A nanobody against the quinol monooxygenase YgiN

The target was the quinol monooxygenase YgiN from Eubacteriales, possibly a single domain of it: MIIDLIKFTAKTDCIDSAIRAMKTQTAQNRRDEGCLMSHVFQSGRNPAELYMLLGWENREALEKHLAAPHDAEFRADMDDKIAGPPEFFDWTQLV

The starting binder was a nanobody of 113 residues: QVQLVESGGGLVQPGRSLRLSCAASGYTVSSAYVAWYRQAPGKQRELVASILGDGSTDYADSVKGRFTISRDNGKNTVYLQMNSLKPEDTAVYYCNVGGWRYWGQGTQVTVSS

Predicted complex (target, then binder):
């Protein structure tokens, strides 16, 4: 399983609209072939810090997702709501 | 393996033009969201221009009317035409695809009188 953890920092006046965009994307991700999990989290310390946790069966499934029209639409929607590019974490599942 | 190679940067005088190129391999740009970002020293990387698979475009207010993003699907390449360059446009310019995952190494643009 490929784990993809992504941190978004929303602009202060865009927190609610960023959450709505991420919720929509989560629902669409779960329909993508090879999507094993898709979750959205908000930091309890800083409400502008939002996380997306994705699990993909393999690299091919991830790459199909990245090329999907709904992912392009999500990115276009999010780019003006975030303070800069999101942060990616390179994680290995241990259990 | 995805590779993005930016080119076309340089040192130019204010009011001049540059055309940046982003040649992609291992990733098809024709249906993708492709974006140009820039980063000036000591600042956050900021969105400059984007193009969707259907050809629709968006621009930062600071570059609107001066910059034009375009795509050549036959060459798997995205361009940024930068006209009427200003000192404030001085930055490293990056192209980005794949949901913010894939970046080039960047190309330096310096606008100085």
């Amino acid at each position: 399983m490929i784990i993809d953890l992504i941190k978004f920092t929303a602009k202060t006046d865009c927190i609610d609209s960023a959450i709505r965009a991420m919720k929509t994307q989560t629902a669409q991700n779960r329909r993508d072939e090879g999507c094993l999990m898709s979750h959205v989290f908000q930091s309890g310390r800083n409400p502008a810090e939002l996380y997306m946790l994705l699990g993909w069966e393999n690299r091919e499934a991830l790459e199909k997702h990245l090329a999907a029209p709904h992912d392009a639409e999500f990115r276009a929607d999010m780019d003006d709501k975030i303070a800069g590019p999101p942060e990616f974490f390179d994680w290995t599942q241990l259990v | 393996q995805v590779q993005l190679v930016e080119s076309g940067g340089g040192l130019v005088q204010p009011g001049r033009s540059l055309r940046l190129s982003c040649a992609a391999s291992g990733y098809t740009v024709s249906s993708a969201y492709v974006a140009w970002y820039r980063q000036a020293p000591g600042k956050q990387r900021e969105l400059v221009a984007s193009i969707l698979g259907d050809g629709s475009t968006d621009y930062a207010d600071s570059v609107k009317g001066r910059f034009t993003i375009s795509r050549d699907n036959g060459k798997n390449t995205v361009y940024l035409q930068m006209n009427s360059l200003k000192p404030e446009d001085t930055a490293v310019y990056y192209c980005n695809v794949g949901g913010w995952r894939y970046w080039g190494q960047g190309t330096q643009v310096t606008v100085s009188s």

Residues are numbered sequentially along each chain, not by an antibody scheme. All structures and binding outcomes here were predicted by computation, and none was measured in an assay.

The site combined a largely helical stretch of the target, from Glu63 to Asp79, with strand residues such as Asp4, Phe8 and Phe88 and a loop bearing Ile82, Pro85 and Pro86. From the binder's CDR3, Trp100 lay among the target's Phe8, Phe74, Arg75, Met78, Ile82, Pro85, Pro86 and Phe88 and hydrogen-bonded to Asp79. Beside it, the binder's Arg101 formed a salt bridge with the target's Asp4, while Asn96 hydrogen-bonded to the target's Arg75. Tyr33 of CDR1 and Leu52 of CDR2 rested on the helical face, and the binder's framework met the target's Asp79 and Pro85.

Each variant was built on, and compared with, the best design so far, called the reference. All mutations were in the binder.

The double mutation Gly99→Pro/Trp100→Glu was expected to hurt binding severely. No reliable bound arrangement emerged. Glutamate replaced a large ring suited to the target's hydrophobic pocket with a negative charge near the target's Asp79, and proline restricted a backbone that had only grazed the target. Either could have been responsible, and neither was kept.

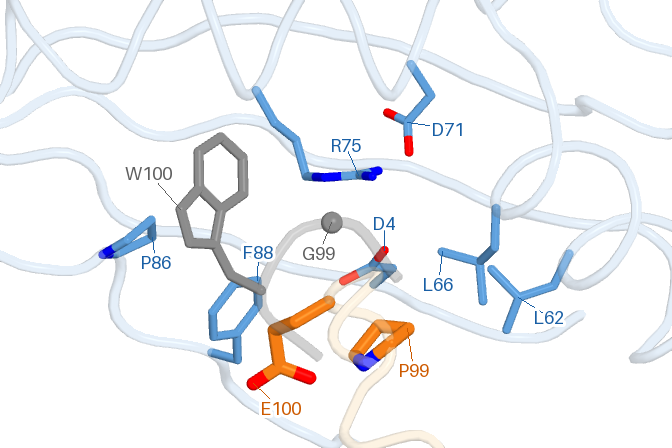
Gly99→Pro/Trp100→Glu near the target's Asp71, Arg75, Pro86 and Phe88, with old side chains in gray, new ones in orange and target residues in blue. These views use one predicted model apiece and draw its polar contacts as dashes; the text counts only contacts that most of the models share.

Leu52→Met/Gly53→Tyr was expected to help. Methionine kept leucine's contact with the target's Ala72 and also reached Glu73. Where glycine had made no lasting contact, tyrosine lay against the target's Pro69 and Ala72 and hydrogen-bonded to Glu73. CDR2 thus covered more of the helix, a likely source of the gain, and this variant became the reference.

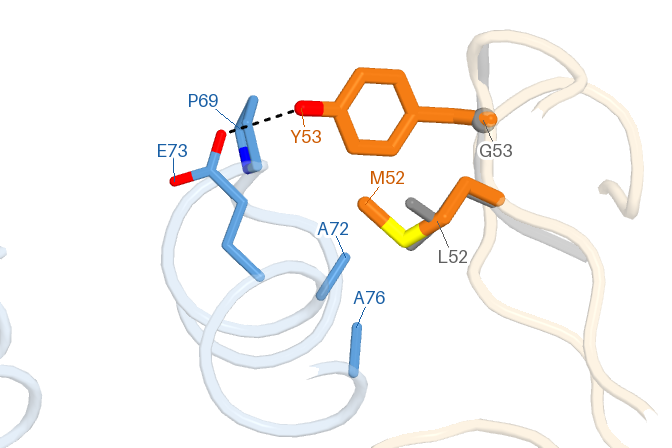
Leu52→Met/Gly53→Tyr beside the target's Pro69, Ala72, Glu73 and Ala76.

With Tyr53→Leu/Asn96→Thr, the expected effect was a large loss. The complex could not be modelled with confidence. Leucine could not reproduce tyrosine's hydrogen bond to the target's Glu73, and the shorter threonine may have fallen short of the target's Arg75. The reference stood.

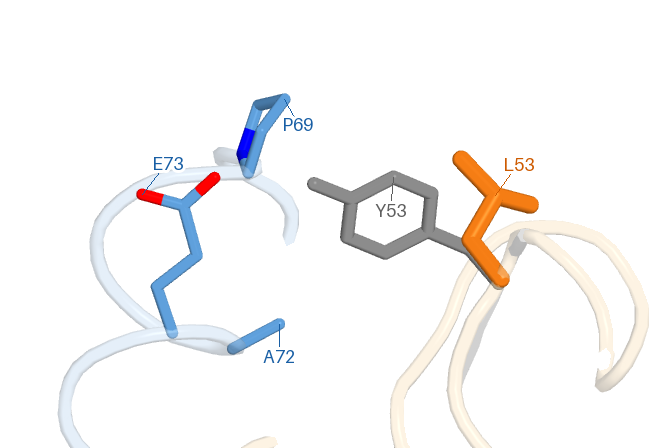
Tyr53→Leu, laid onto the earlier design's pose, with the target's Pro69, Ala72 and Glu73.

Tyr33→Phe/Arg101→Trp was also expected to hurt badly, and it yielded no dependable complex. Phenylalanine lacked the hydroxyl that had bonded to the target's Asp79. Tryptophan could in principle have covered the target's Leu66 and Phe88 as arginine had, but it offered no charge for Asp4. Both mutations were discarded.

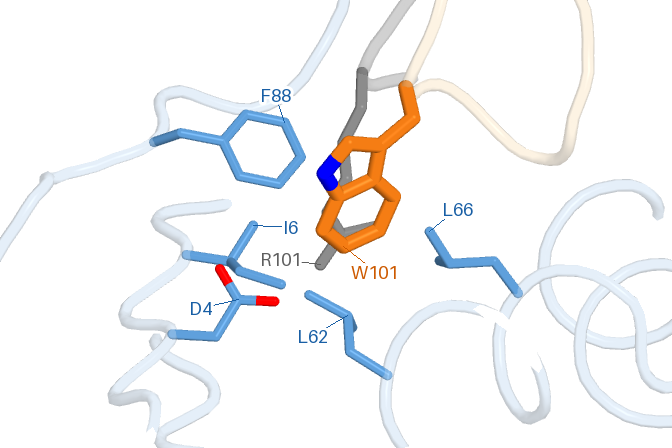
Arg101→Trp, superimposed on the earlier pose, near the target's Asp4, Leu66 and Phe88.

Arg101→Lys/Tyr102→Ser was expected to do great harm. Its placement on the target was uncertain. Lysine preserved the positive charge, but not the reach or flat guanidinium group with which arginine had met the target's Asp4. Serine was probably too short for tyrosine's hydrogen bond to the target's Glu63. Charge at position 101 was not enough to sustain this pair, which was dropped.

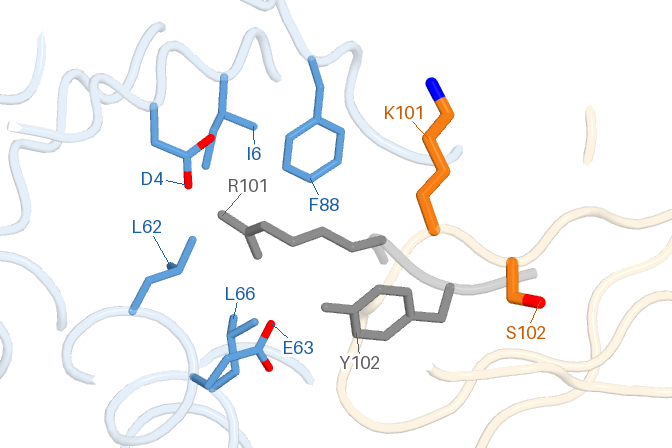
Arg101→Lys/Tyr102→Ser, overlaid on the earlier pose, with the target's Asp4, Glu63, Leu66 and Phe88.

For Tyr33→Phe/Met52→Leu, a steep fall in binding was expected. No convincing arrangement was found, so the reference remained. The pair removed the hydroxyl directed at the target's Asp79 and the methionine that reached Glu73. Since leucine had occupied position 52 in the starting binder, these modest changes did not readily explain so large an effect.

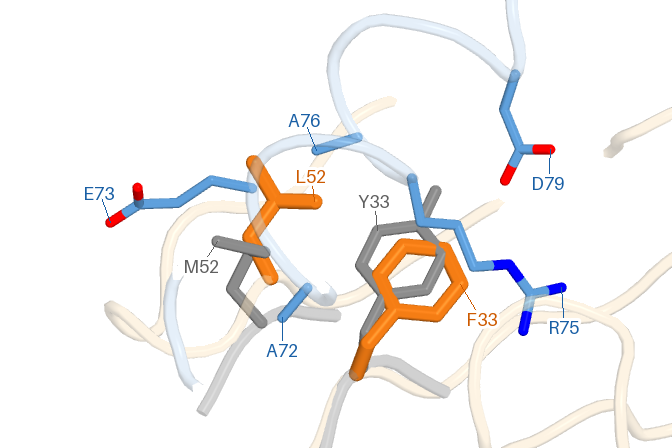
Tyr33→Phe/Met52→Leu, placed on the earlier pose, beside the target's Ala72, Glu73, Arg75 and Asp79.

Tyr27→Met/Trp100→Tyr was expected to hurt greatly and was set aside. It too lacked a reliable bound model. Tyr27 had only brushed the target's Leu66, whereas Trp100 had filled the pocket around the target's Phe8 and Pro86. The smaller ring at position 100 was the likelier cause, although the pairing left that unproven.

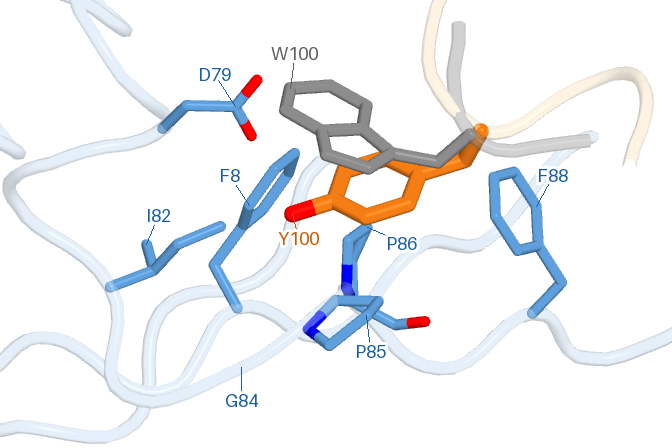
Trp100→Tyr, laid onto the earlier pose, among the target's Phe8, Asp79, Pro86 and Phe88.

Tyr33→Phe/Tyr53→His was expected to hurt. Phe33 still touched the target's Ala72 and Arg75, but lost Ala76 and the hydrogen bond to Asp79. His53 retained only the target's Pro69, giving up Ala72 and the bond to Glu73. The hold on the helix appeared thinner at both positions, and the reference was unchanged.

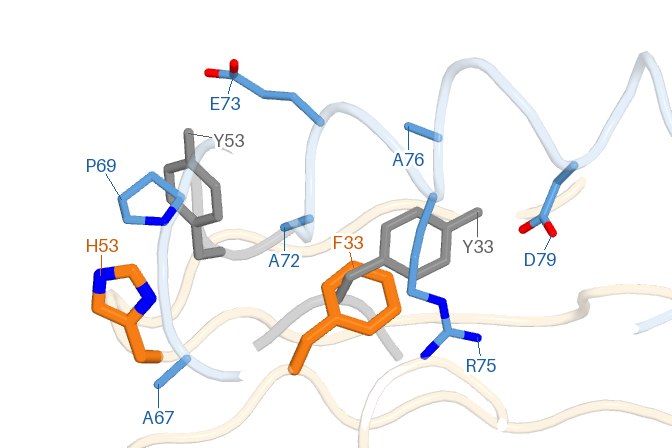
Tyr33→Phe/Tyr53→His facing the target's Pro69, Ala72, Glu73, Arg75 and Asp79.

A severe penalty was expected from Tyr33→Arg/Arg101→Ile. The variant had no trustworthy placement and was not kept. Arginine at position 33 might have paired with the target's Asp79, but it would also have approached the like-charged Arg75. Isoleucine, meanwhile, could form no salt bridge with the target's Asp4.

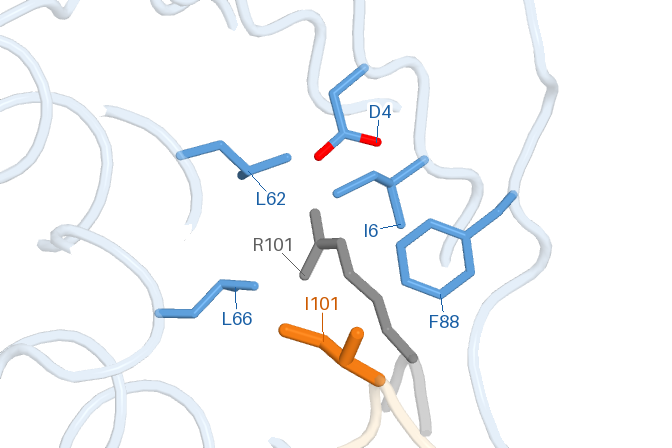
Arg101→Ile, set on the earlier pose, near the target's Asp4, Leu66 and Phe88.

Gly99→Val/Tyr102→Val was expected to hurt heavily. Again the bound arrangement was uncertain. A branched side chain at position 99 may have crowded the spot where glycine skimmed the target's Leu66, Asp71, Arg75 and Phe88, and Val102 had no hydroxyl for the target's Glu63. The reference was retained.

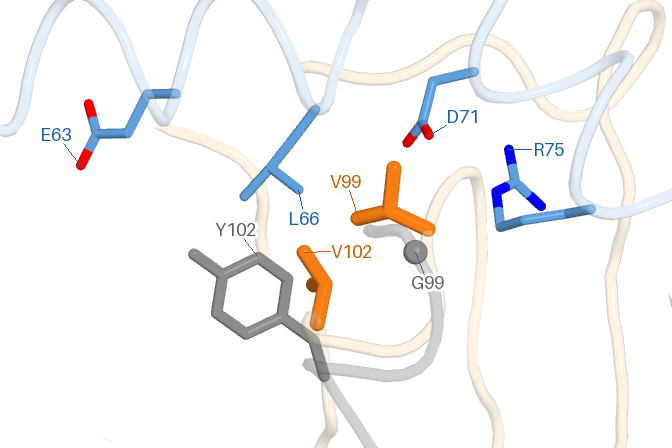
Gly99→Val/Tyr102→Val with the target's Glu63, Leu66, Asp71 and Arg75.

Tyr33→Phe/Tyr53→Ser was expected to hurt and was not carried forward. Phe33 lay against the target's Ala72, Arg75 and Ala76 without bonding to Asp79, while Ser53 made no persistent contact. The binder's Trp100 also lost touch with the target's Ile82. Serine's hydroxyl apparently could not replace one held out on an aromatic ring.

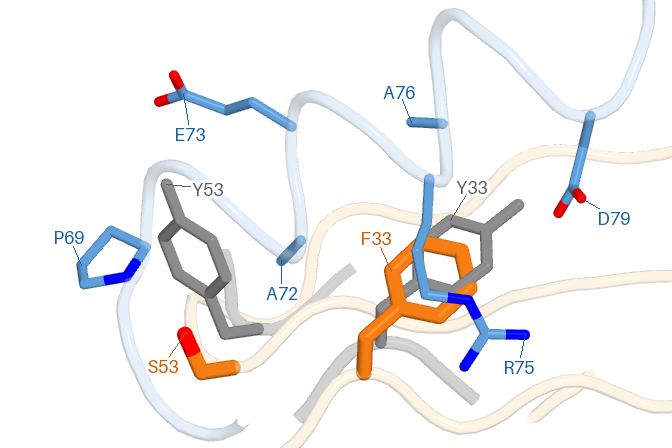
Tyr33→Phe/Tyr53→Ser beside the target's Pro69, Ala72, Glu73, Ala76 and Asp79.

Gly98→Trp/Arg101→Met was expected to be highly damaging. No credible complex was obtained, and the pair was dropped. Tryptophan added great bulk where glycine had just skirted the target's Leu66 and Arg75. Methionine resembled arginine's hydrocarbon stem but lacked its charge for the target's Asp4.

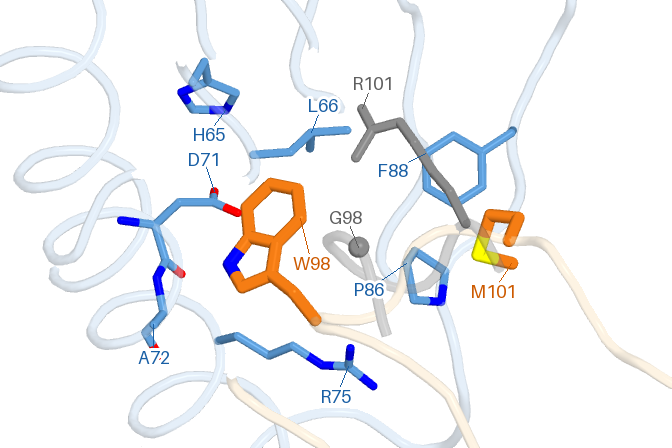
Gly98→Trp/Arg101→Met, overlaid on the earlier pose, near the target's Leu66, Arg75 and Phe88.

Tyr33→Leu/Gly99→Ser was expected to help, and it became the new reference. Leu33 kept the contacts with the target's Ala72, Arg75 and Ala76 while giving up Asp79. Ser99 gained a hydrogen bond to the target's Asp71, which glycine had scarcely reached. Elsewhere, the binder's Ala32 met the target's Ala67, and Tyr102 lost its bond to the target's Glu63. The hydrogen bonds of Tyr33 and Tyr102 were therefore dispensable in this setting, though neither mutation could be credited alone.

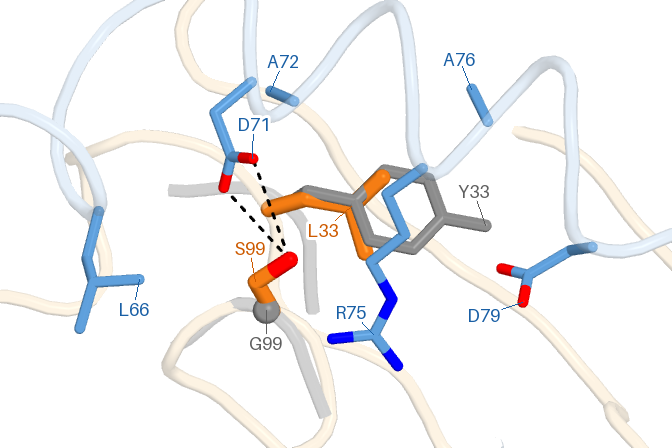
Tyr33→Leu/Gly99→Ser with the target's Asp71, Ala72, Arg75, Ala76 and Asp79.

The single mutation Tyr27→Trp was expected to help as well. Tyrosine had held no stable contact in the reference, whereas tryptophan settled against the target's Leu66 and Ala67. Its broader ring presumably reached nonpolar surface that had been left uncovered. This gain belonged to one mutation, and the variant took over as the reference.

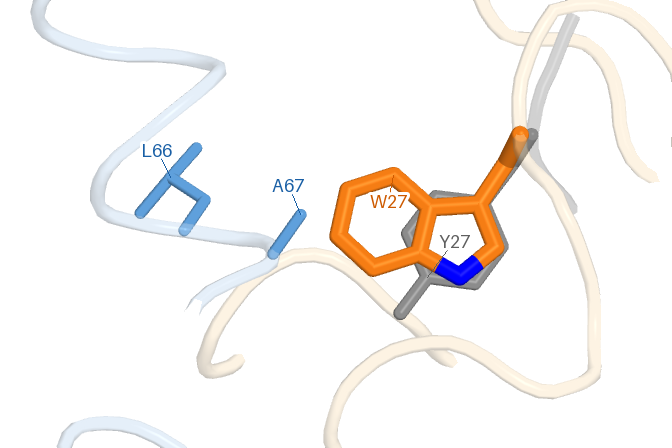
Tyr27→Trp next to the target's Leu66 and Ala67.

Ser31→Ala/Gly98→Leu was expected to hurt sharply. Ala31 lost serine's faint contact with the target's Ala67. Leu98 pressed against the target's Leu66, but the binder's Trp27 lost that same residue, and Tyr53 lost the target's Ala72. The added bulk may have displaced useful contacts, and the reference stayed in place.

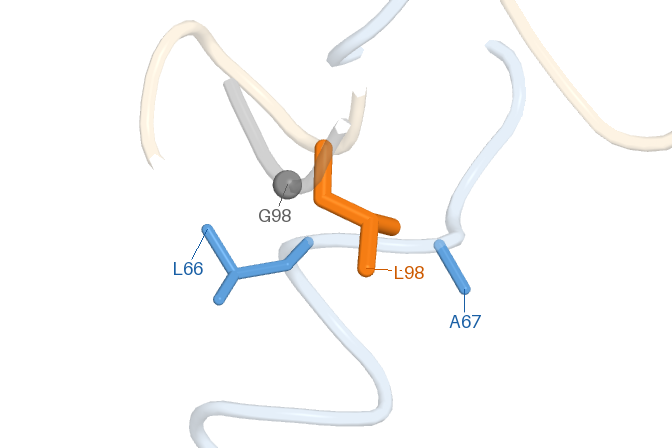
Gly98→Leu next to the target's Leu66 and Ala67.

From Ser99→Asn/Tyr102→His, a large loss was expected. Asn99 preserved the hydrogen bond to the target's Asp71 and lay more fully against it. His102 made no lasting contact, whereas tyrosine had by then rested on the target's Leu66. That loss, or crowding by asparagine, may have contributed, but the contacts did not fully explain the size of the effect. Neither mutation was kept.

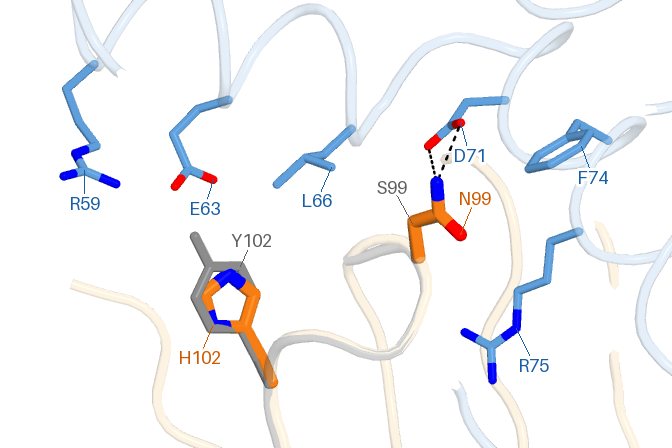
Ser99→Asn/Tyr102→His with the target's Glu63, Leu66, Asp71 and Arg75.

The best design overall carried Tyr27→Trp/Tyr33→Leu/Leu52→Met/Gly53→Tyr/Gly99→Ser. It had a confidently modelled interface and was expected to bind far better than the starting nanobody.

Its sequence was: QVQLVESGGGLVQPGRSLRLSCAASGWTVSSALVAWYRQAPGKQRELVASIMYDGSTDYADSVKGRFTISRDNGKNTVYLQMNSLKPEDTAVYYCNVGSWRYWGQGTQVTVSS

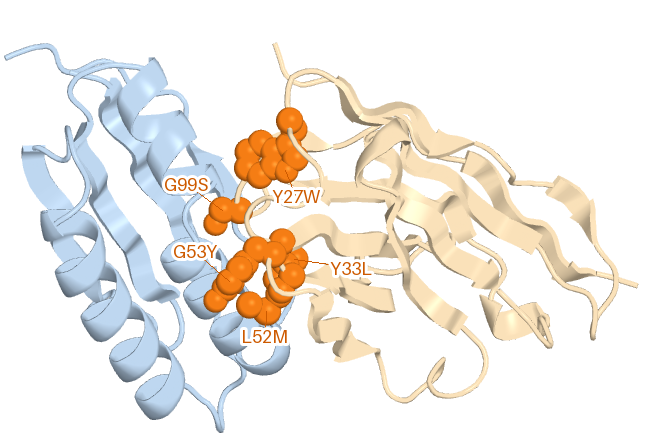
The final complex, with the target in pale blue, the binder in pale orange and the side chains that differ from the start as orange spheres.

Against this target, the predictions favored a CDR3 anchored by Trp100 in the hydrophobic pocket and Arg101 at the target's Asp4. The binder's Asn96 supplied a hydrogen bond to the target's Arg75, Tyr102 covered the target's Leu66, and framework residues Tyr37, Arg45, Leu47 and Trp103 supported the edge at the target's Asp79 and Pro85. Along the helical face, the favored binder had a broad aromatic ring at position 27 for the target's Leu66 and Ala67, leucine at 33 and methionine at 52 around the target's Ala72, tyrosine at 53 for the target's Pro69 and Glu73, and a small hydrogen-bond donor at 99 for the target's Asp71.

The predictions disfavored replacing the binder's Trp100, Arg101, Tyr102 or Tyr53, adding bulk at position 98, putting proline, valine or asparagine at 99, and using phenylalanine or arginine at 33. Each of these changes was tried only alongside another, so the cautions applied most firmly to the combinations tested.